Substitutions in a minibinder against a Streptomyces DUF721 protein

The target is a DUF721 domain-containing protein from Streptomyces.

Target sequence: MGGVMGRWPQIVGDDLANHCVPLRYDEDPAARVLTVSCDSTAWATQLRLLAPQLVARLNADLGQGTVRMIKVVGPGARSAGSGRCGRPAARGPATPTAEALLSPGR

Starting binder, the first template: SRIEKMIEEIEELARKNPKLREYAEIFDIAVDFILKTGKEQGLSEEEVEKKVEKSHEAILAQIEEALN

Here is the predicted structure of the unmutated complex.
């Protein structure tokens, strides 16, 4: 699950974490894209504006070069990166770990 | 301050129309994040204010869309 998923509320703050949750992190060195789902279009718009500061804060906590960019998706886009183009034959997915948003105290 | 006036403007709109409370909450949280990260990252007051202004403009556009 990577350090980003386990430390999300501590890094972004509880307020933001209540409205935006990380869906996946592409660890490929050429990608390093964190996909984040937001509660509403309004939240998605704001998060896109906050992305540079958010990337800087993530990298300060997790190590420089960890996150290159943040991809923001709106409500209900839980499978936005399905990659249907050029659909491959069925393959067994890795066991998905549904890492729920951690909610430690501030 | 100018940031405080932007916050008050959105809060006044939300007071008049409860449908807009979501937007006031979003802007409050965004401003807090910009201020905290700006301090941590050494951003100038001008740069911080510019980021708050962009967030404010986006919230107002969302409010206008919601009222149409």
């Amino acid at each position: 699950m990577g350090g980003v998923m386990g430390r999300w509320p501590q890094i972004v703050g509880d307020d933001l974490a209540n409205h935006c949750v990380p869906l996946r992190y592409d660890e490929d060195p050429a990608a390093r894209v964190l996909t984040v789902s937001c509660d509403s279009t309004a939240w998605a718009t704001q998060l896109r504006l906050l992305a540079p500061q958010l990337v800087a804060r993530l990298n300060a906590d997790l190590g420089q070069g960890t996150v290159r960019m943040i991809k923001v998706v709106g409500p209900g886009a839980r499978s936005a990166g399905s990659g249907r183009c050029g659909r491959p034959a069925a393959r067994g997915p890795a066991t998905p770990t549904a890492e729920a948003l951690l909610s430690p105290g501030r | 301050s100018r940031i405080e006036k932007m916050i008050e403007e959105i809060e006044e709109l939300a007071r008049k129309n409860p449908k807009l409370r979501e937007y006031a909450e979003i802007f409050d949280i965004a401003v807090d994040f910009i201020l905290k990260t700006g301090k941590e990252q050494g951003l100038s007051e001008e740069e911080v204010e510019k980021k708050v202004e962009k967030s404010h403009e986006a919230i107002l556009a969302q409010i206008e869309e919601a009222l149409n």

All structures and changes in binding described here are computational predictions, and none has been checked by experiment.

The first variant changes binder Phe33 to His and Ile59 to Met. Phe33, on helix 2, lies against target Val12, Leu16, Leu50, Gln53 and Leu54, while Ile59, on helix 3, meets target Gln46. Of template and variant, the better predicted binder is the template. His33 hydrogen-bonds to the backbone of target Val12 but loses Gln53 and Leu54, and Met59 keeps the old contact. A polar ring probably suits this greasy patch poorly, though neither substitution is tested alone.

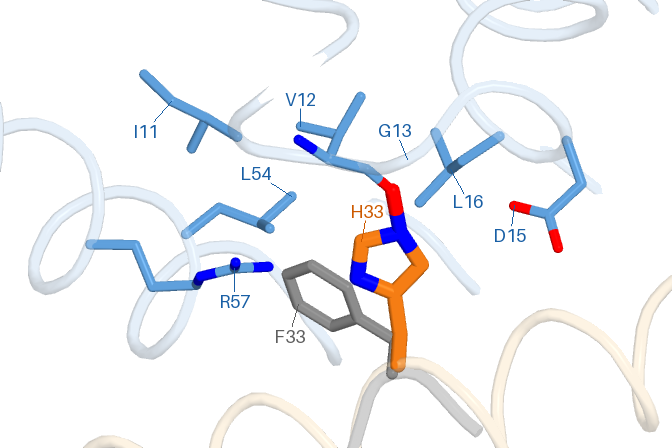
Phe33 to His, with the old side chain gray, the new one orange, and target residues including Val12, Leu16 and Leu54 blue. Dashes in these pictures mark polar contacts in a single prediction; the text follows the consensus of the predictions, so the two can differ.

Ile7 to Val shortens a residue on binder helix 1 that has no lasting contact with the target. This variant is predicted to engage the target about as tightly as the template does. Val7 also stays out of the interface, and Ile7 is kept.

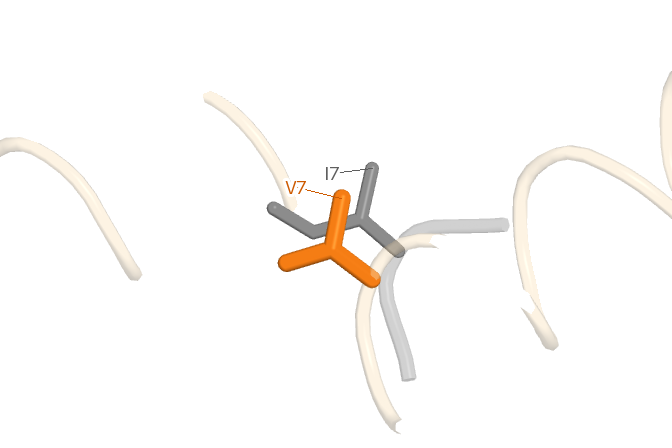
Ile7 to Val, with no target residue near enough to draw.

Ala30 to Val enlarges a helix 2 residue that only grazes target Gln46 and Leu50. Compared with the template, it is predicted to enhance affinity. Val30 rests against both residues, although binder Ile26 loses target Ala42 and Gln46. The two added methyl groups probably fill space that alanine leaves open. This variant becomes the template.

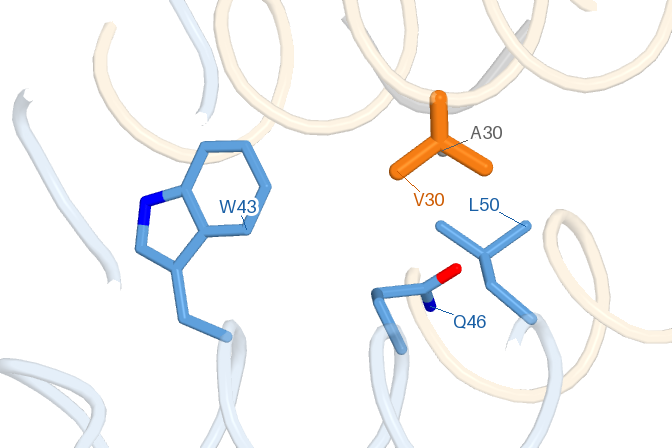
Ala30 to Val, beside target Trp43, Gln46 and Leu50.

Ile26 to Tyr replaces a helix 2 residue that now leans on target Trp43. Of the two designs, the template is by far the better predicted binder. Tyr26 keeps Trp43 and adds target Ala42, while binder Gln41 loses its packing against target Gln53. The contacts hardly explain so large a drop, but the long, rigid ring may seat the helix less well.

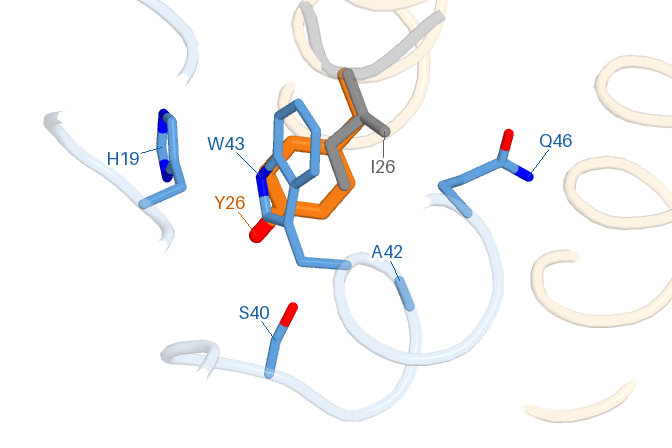
Ile26 to Tyr, with target His19, Ser40, Ala42, Trp43 and Gln46.

Ile29 to Thr alters the helix 2 residue nestled against target Asp15, Leu16 and Trp43. The binder bearing it is expected to hold the target less tightly than the template does. Thr29 reaches the same partners, but binder Gln41 loses packing with target Gln53 and Ala56. A smaller side chain with a hydroxyl probably covers the leucine and tryptophan less effectively.

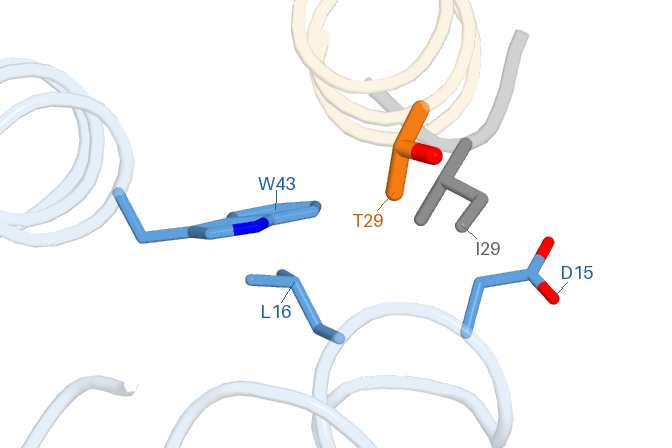
Ile29 to Thr, against target Asp15, Leu16 and Trp43.

Glu25 to Arg reverses a charge on helix 2, where the template's glutamate just brushes target His19. The substitution is predicted to leave affinity about where it is. Arg25 makes only glancing contact with target Asp15 and forms no salt bridge, which may be why the opposite charges bring no gain. Glu25 stays.

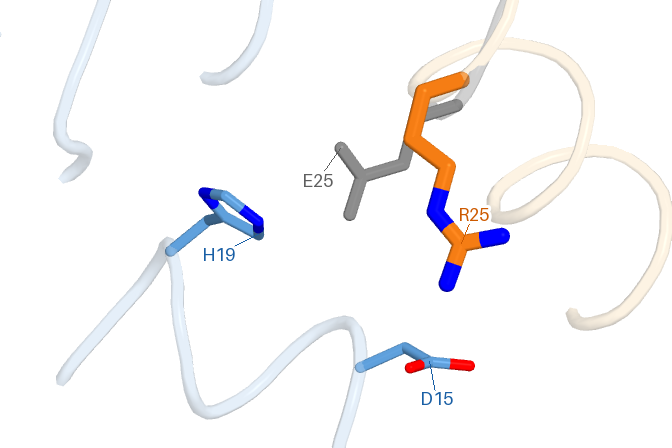
Glu25 to Arg, near target Asp15 and His19.

Lys36 to Gln removes a charge from a helix 2 position with no persistent target contact. Between this variant and the template, the prediction favors neither. Gln36 comes just within reach of target Arg57, apparently too loosely to matter, and the template is unchanged.

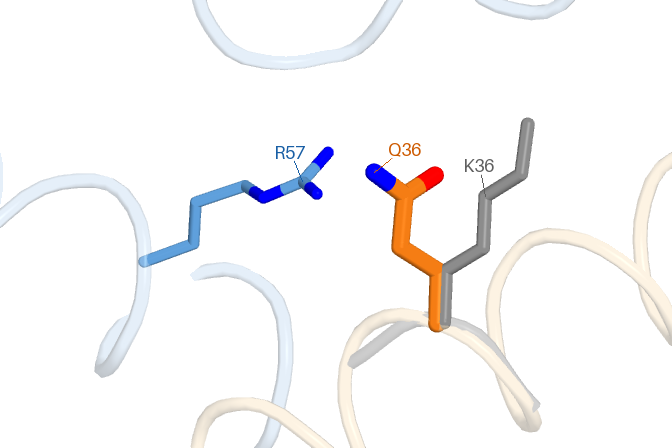
Lys36 to Gln near target Arg57, with the old binder overlaid on the new pose.

Lys54 to Arg keeps the charge of a binder helix 3 residue that skims target Leu49. In the model, the variant binds about as tightly as the template. The arginine makes the same marginal contact, consistent with a conservative swap at the rim, and is not carried forward.

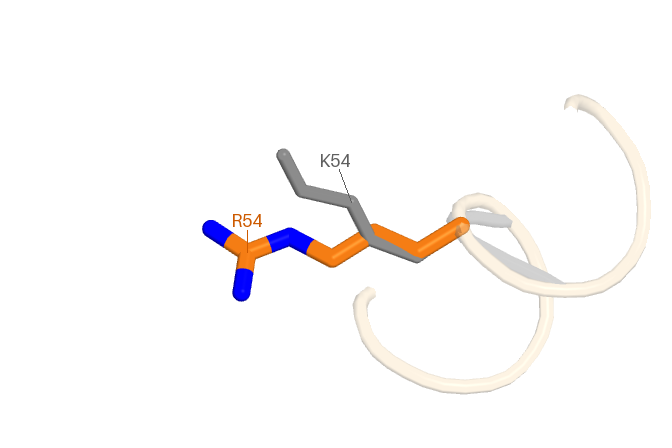
Lys54 to Arg, with the old binder overlaid on the new pose and no target residue close enough to show.

Val30 to Thr puts a hydroxyl in place of a methyl group on the binder residue touching target Gln46 and Leu50. Relative to the template, this is predicted to reduce affinity. Thr30 keeps Leu50 but loses Gln46, which binder Ile26 picks up. Because the two side chains are nearly the same size, the result suggests that this site needs nonpolar surface as well as volume.

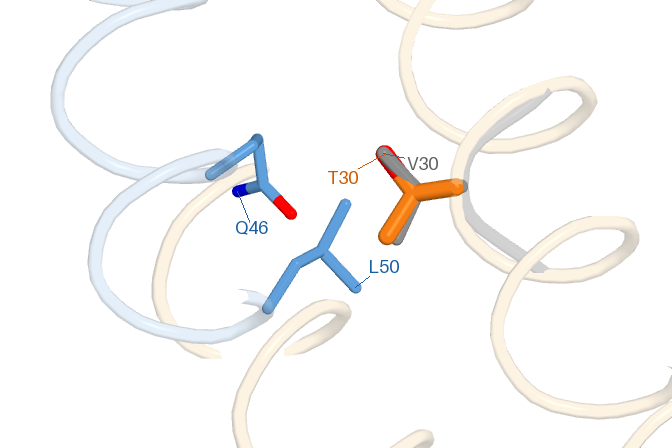
Val30 to Thr by target Gln46 and Leu50, with the old binder overlaid on the new pose.

The next variant pairs Ile26 to Val with Glu40 to Phe, both on helix 2. Ile26 contacts target Trp43, and Glu40 forms a salt bridge with target Arg57. Of the two designs, the template is the stronger computed binder. Val26 touches target Trp43 and Gln46, while Phe40 trades the salt bridge for contact with target Ala60. Binder Thr37 and Gln41 also let go of target Gln53. Disruption of this polar cluster is a plausible cause, but the shorter residue 26 may contribute.

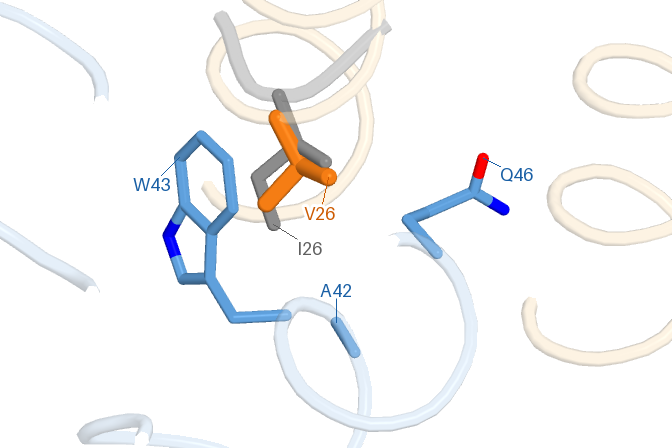
Ile26 to Val, with target Ala42, Trp43 and Gln46.

Ile34 to Leu moves the branch point of a helix 2 side chain resting on target Leu50. The binder bearing it is expected to engage the target about as tightly as the template. Leu34 keeps Leu50 and adds target Gln53. Either aliphatic shape seems adequate, and Ile34 remains.

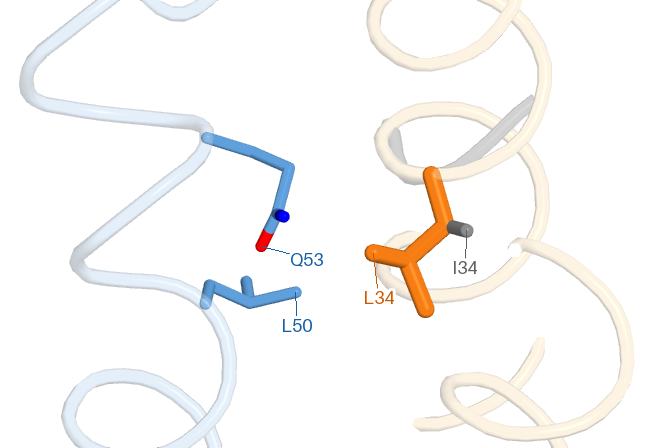
Ile34 to Leu, beside target Leu50 and Gln53.

Glu4 to Arg, on helix 1, comes together with Lys36 to Ser, on helix 2, and neither original residue touches the target consistently. The pair is predicted to improve affinity over the template. Ser36 hydrogen-bonds to target Arg57, Arg4 makes no stable contact, and binder Gln41 loses packing against target Gln53. The new bond is a likely contributor, since removing the lysine's charge with glutamine changes little, but an indirect effect of Arg4 cannot be excluded. Both substitutions enter the template.

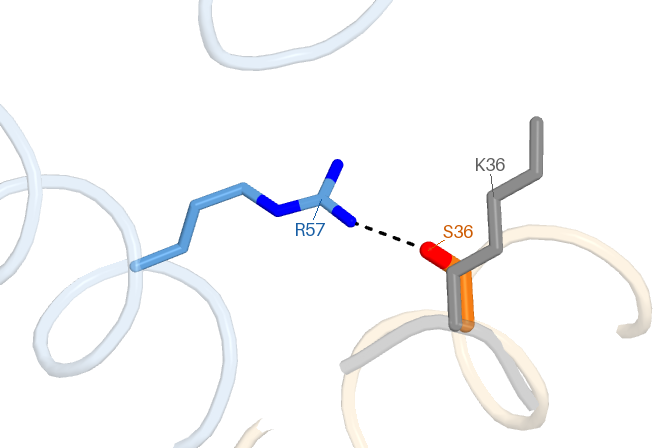
Lys36 to Ser, with target Arg57.

Ile34 to Gln is combined with Ser55 to Ala. Binder Ile34 covers target Leu50, and Ser55, on helix 3, hydrogen-bonds to target Gln46 through both backbone and side chain. The better predicted binder is the template, by a wide margin. Ala55 retains only the backbone bond. Gln34 still meets Leu50 and bonds to target Gln53, but binder Gln41 loses its bond to that residue's backbone. The missing hydroxyl and an amide placed against leucine could both be costly, and their effects cannot be separated.

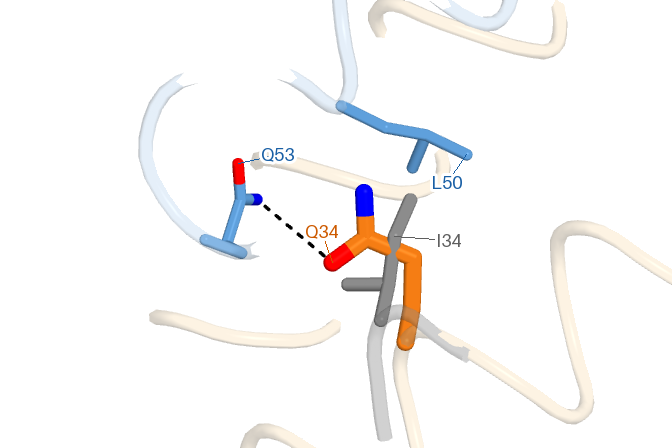
Ile34 to Gln, next to target Leu50 and Gln53.

Val30 to Ala is tried with Glu57 to Arg. Val30 sits against target Gln46 and Leu50, whereas binder Glu57, on helix 3, has no regular partner on the target. This variant is modelled as binding less tightly than the template. Ala30 scarcely reaches either target residue, and the new arginine stays out of contact. The loss mirrors the earlier gain from valine alone, so position 30 is the likelier cause.

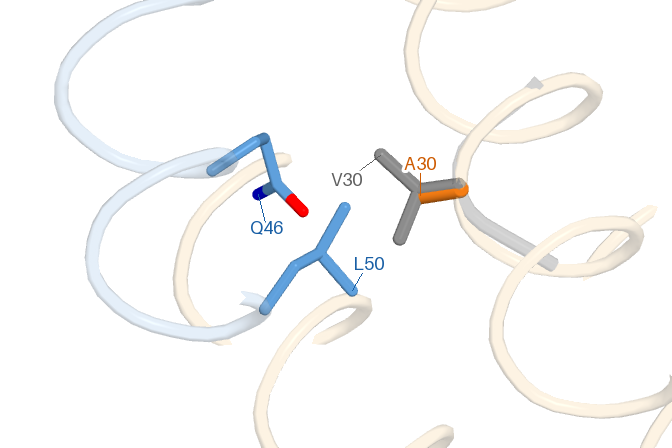
Val30 to Ala by target Gln46 and Leu50, with the old binder overlaid on the new pose.

Ile26 to Tyr is next paired with Gln62 to Met. In the current template, Ile26 contacts target Ala42 and Trp43, and Gln62, on helix 3, also meets Ala42. The pair is predicted to reduce affinity sharply. The binder shifts on the target, with Tyr26 against Trp43 and Gln46, Met62 still on Ala42, and binder Tyr23 parted from Ala42. Tyrosine alone gives a similarly large drop, so its bulk is the main suspect.

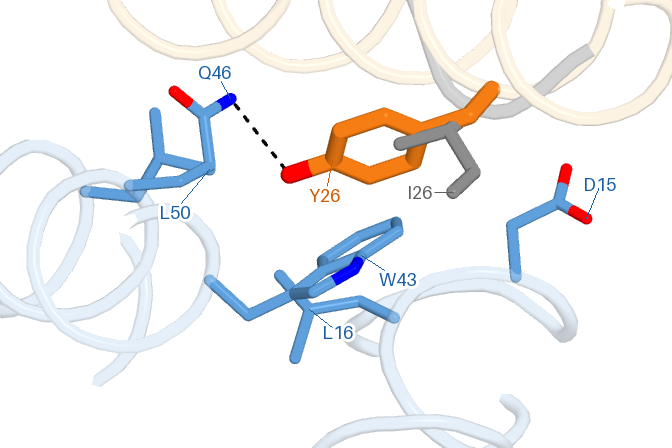
Ile26 to Tyr among target residues including Trp43 and Gln46, with the old binder overlaid on the new pose.

Gln62 to Ser shortens the helix 3 residue lying against target Ala42. Of variant and template, the better predicted binder is the variant. Ser62 only grazes Ala42, and binder Ile59 loses its contact with target Gln46, so the contacts do not explain the gain. This variant becomes the template.

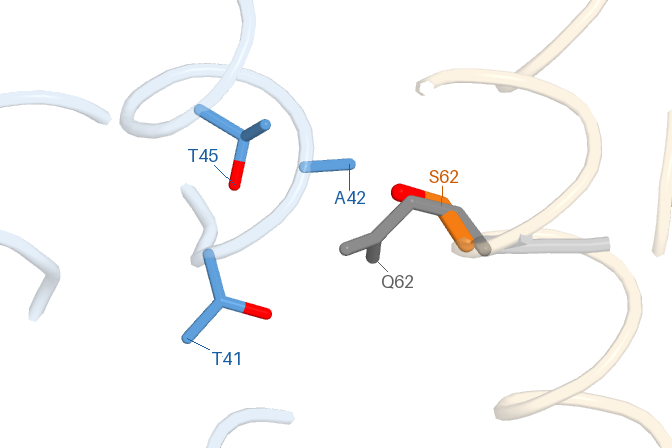
Gln62 to Ser, near target Thr41, Ala42 and Thr45.

Ile29 to Trp places a large ring where the binder's isoleucine meets target Asp15, Leu16 and Trp43. The variant is predicted to engage the target far less tightly than the template. Trp29 keeps those partners, adds target Leu50 and hydrogen-bonds to the backbone of target Val12. However, binder Phe33 loses target Leu16, and binder Gln41 loses target Ala56 and its bond to the Gln53 backbone. The indole probably gains its contacts by displacing other parts of helix 2.

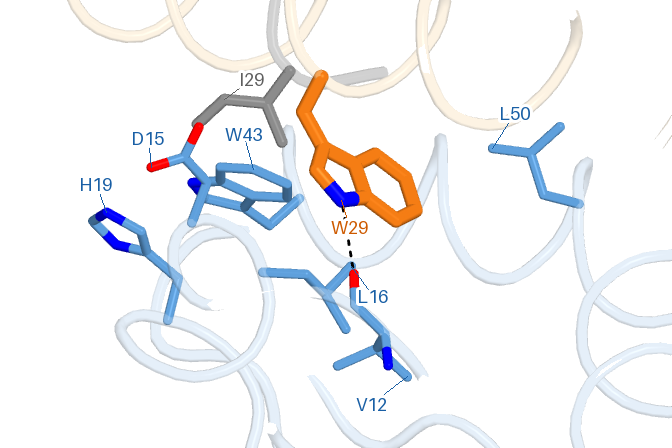
Ile29 to Trp, with target Val12, Asp15, Leu16, His19, Trp43 and Leu50.

The best design overall carries Glu4 to Arg, Ala30 to Val, Lys36 to Ser and Gln62 to Ser, and is predicted to bind far better than the starting binder.

Final binder sequence: SRIRKMIEEIEELARKNPKLREYAEIFDIVVDFILSTGKEQGLSEEEVEKKVEKSHEAILASIEEALN

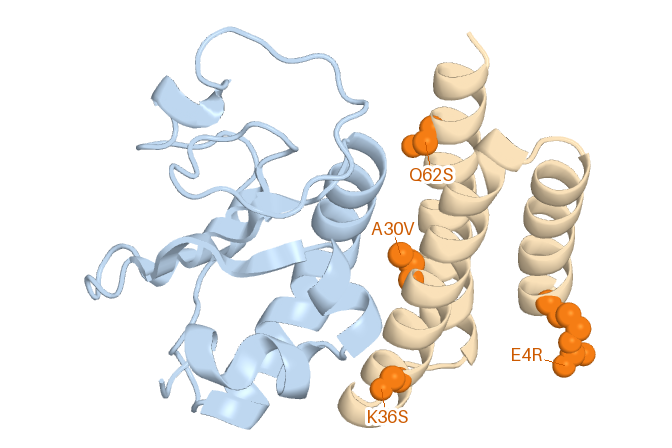
The final complex, with the target pale blue, the binder pale orange and side chains that differ from the start as orange spheres.

The predictions favor a binder whose helix 2 lays closely fitted nonpolar side chains on target Val12, Leu16, Trp43, Leu50 and Leu54. That means isoleucine at binder positions 26 and 29, valine at 30, phenylalanine at 33, and isoleucine or leucine at 34. They disfavor large aromatics at 26 and 29, even when these add contacts, as well as threonine at 29 or 30 and alanine at 30. Polar residues at 33 and 34 also look unfavorable, though that evidence comes from paired substitutions.

Around this core, the favored designs keep their polar links: binder Glu40 and Ser36 to target Arg57, binder Gln41 to the backbone of target Gln53, and binder Ser55 to target Gln46. These appear worth preserving, although no variant isolates the value of any one. Serine is preferred to glutamine at binder position 62 for reasons that remain unclear, while the substitutions tried at 7, 25 and 54 make little predicted difference.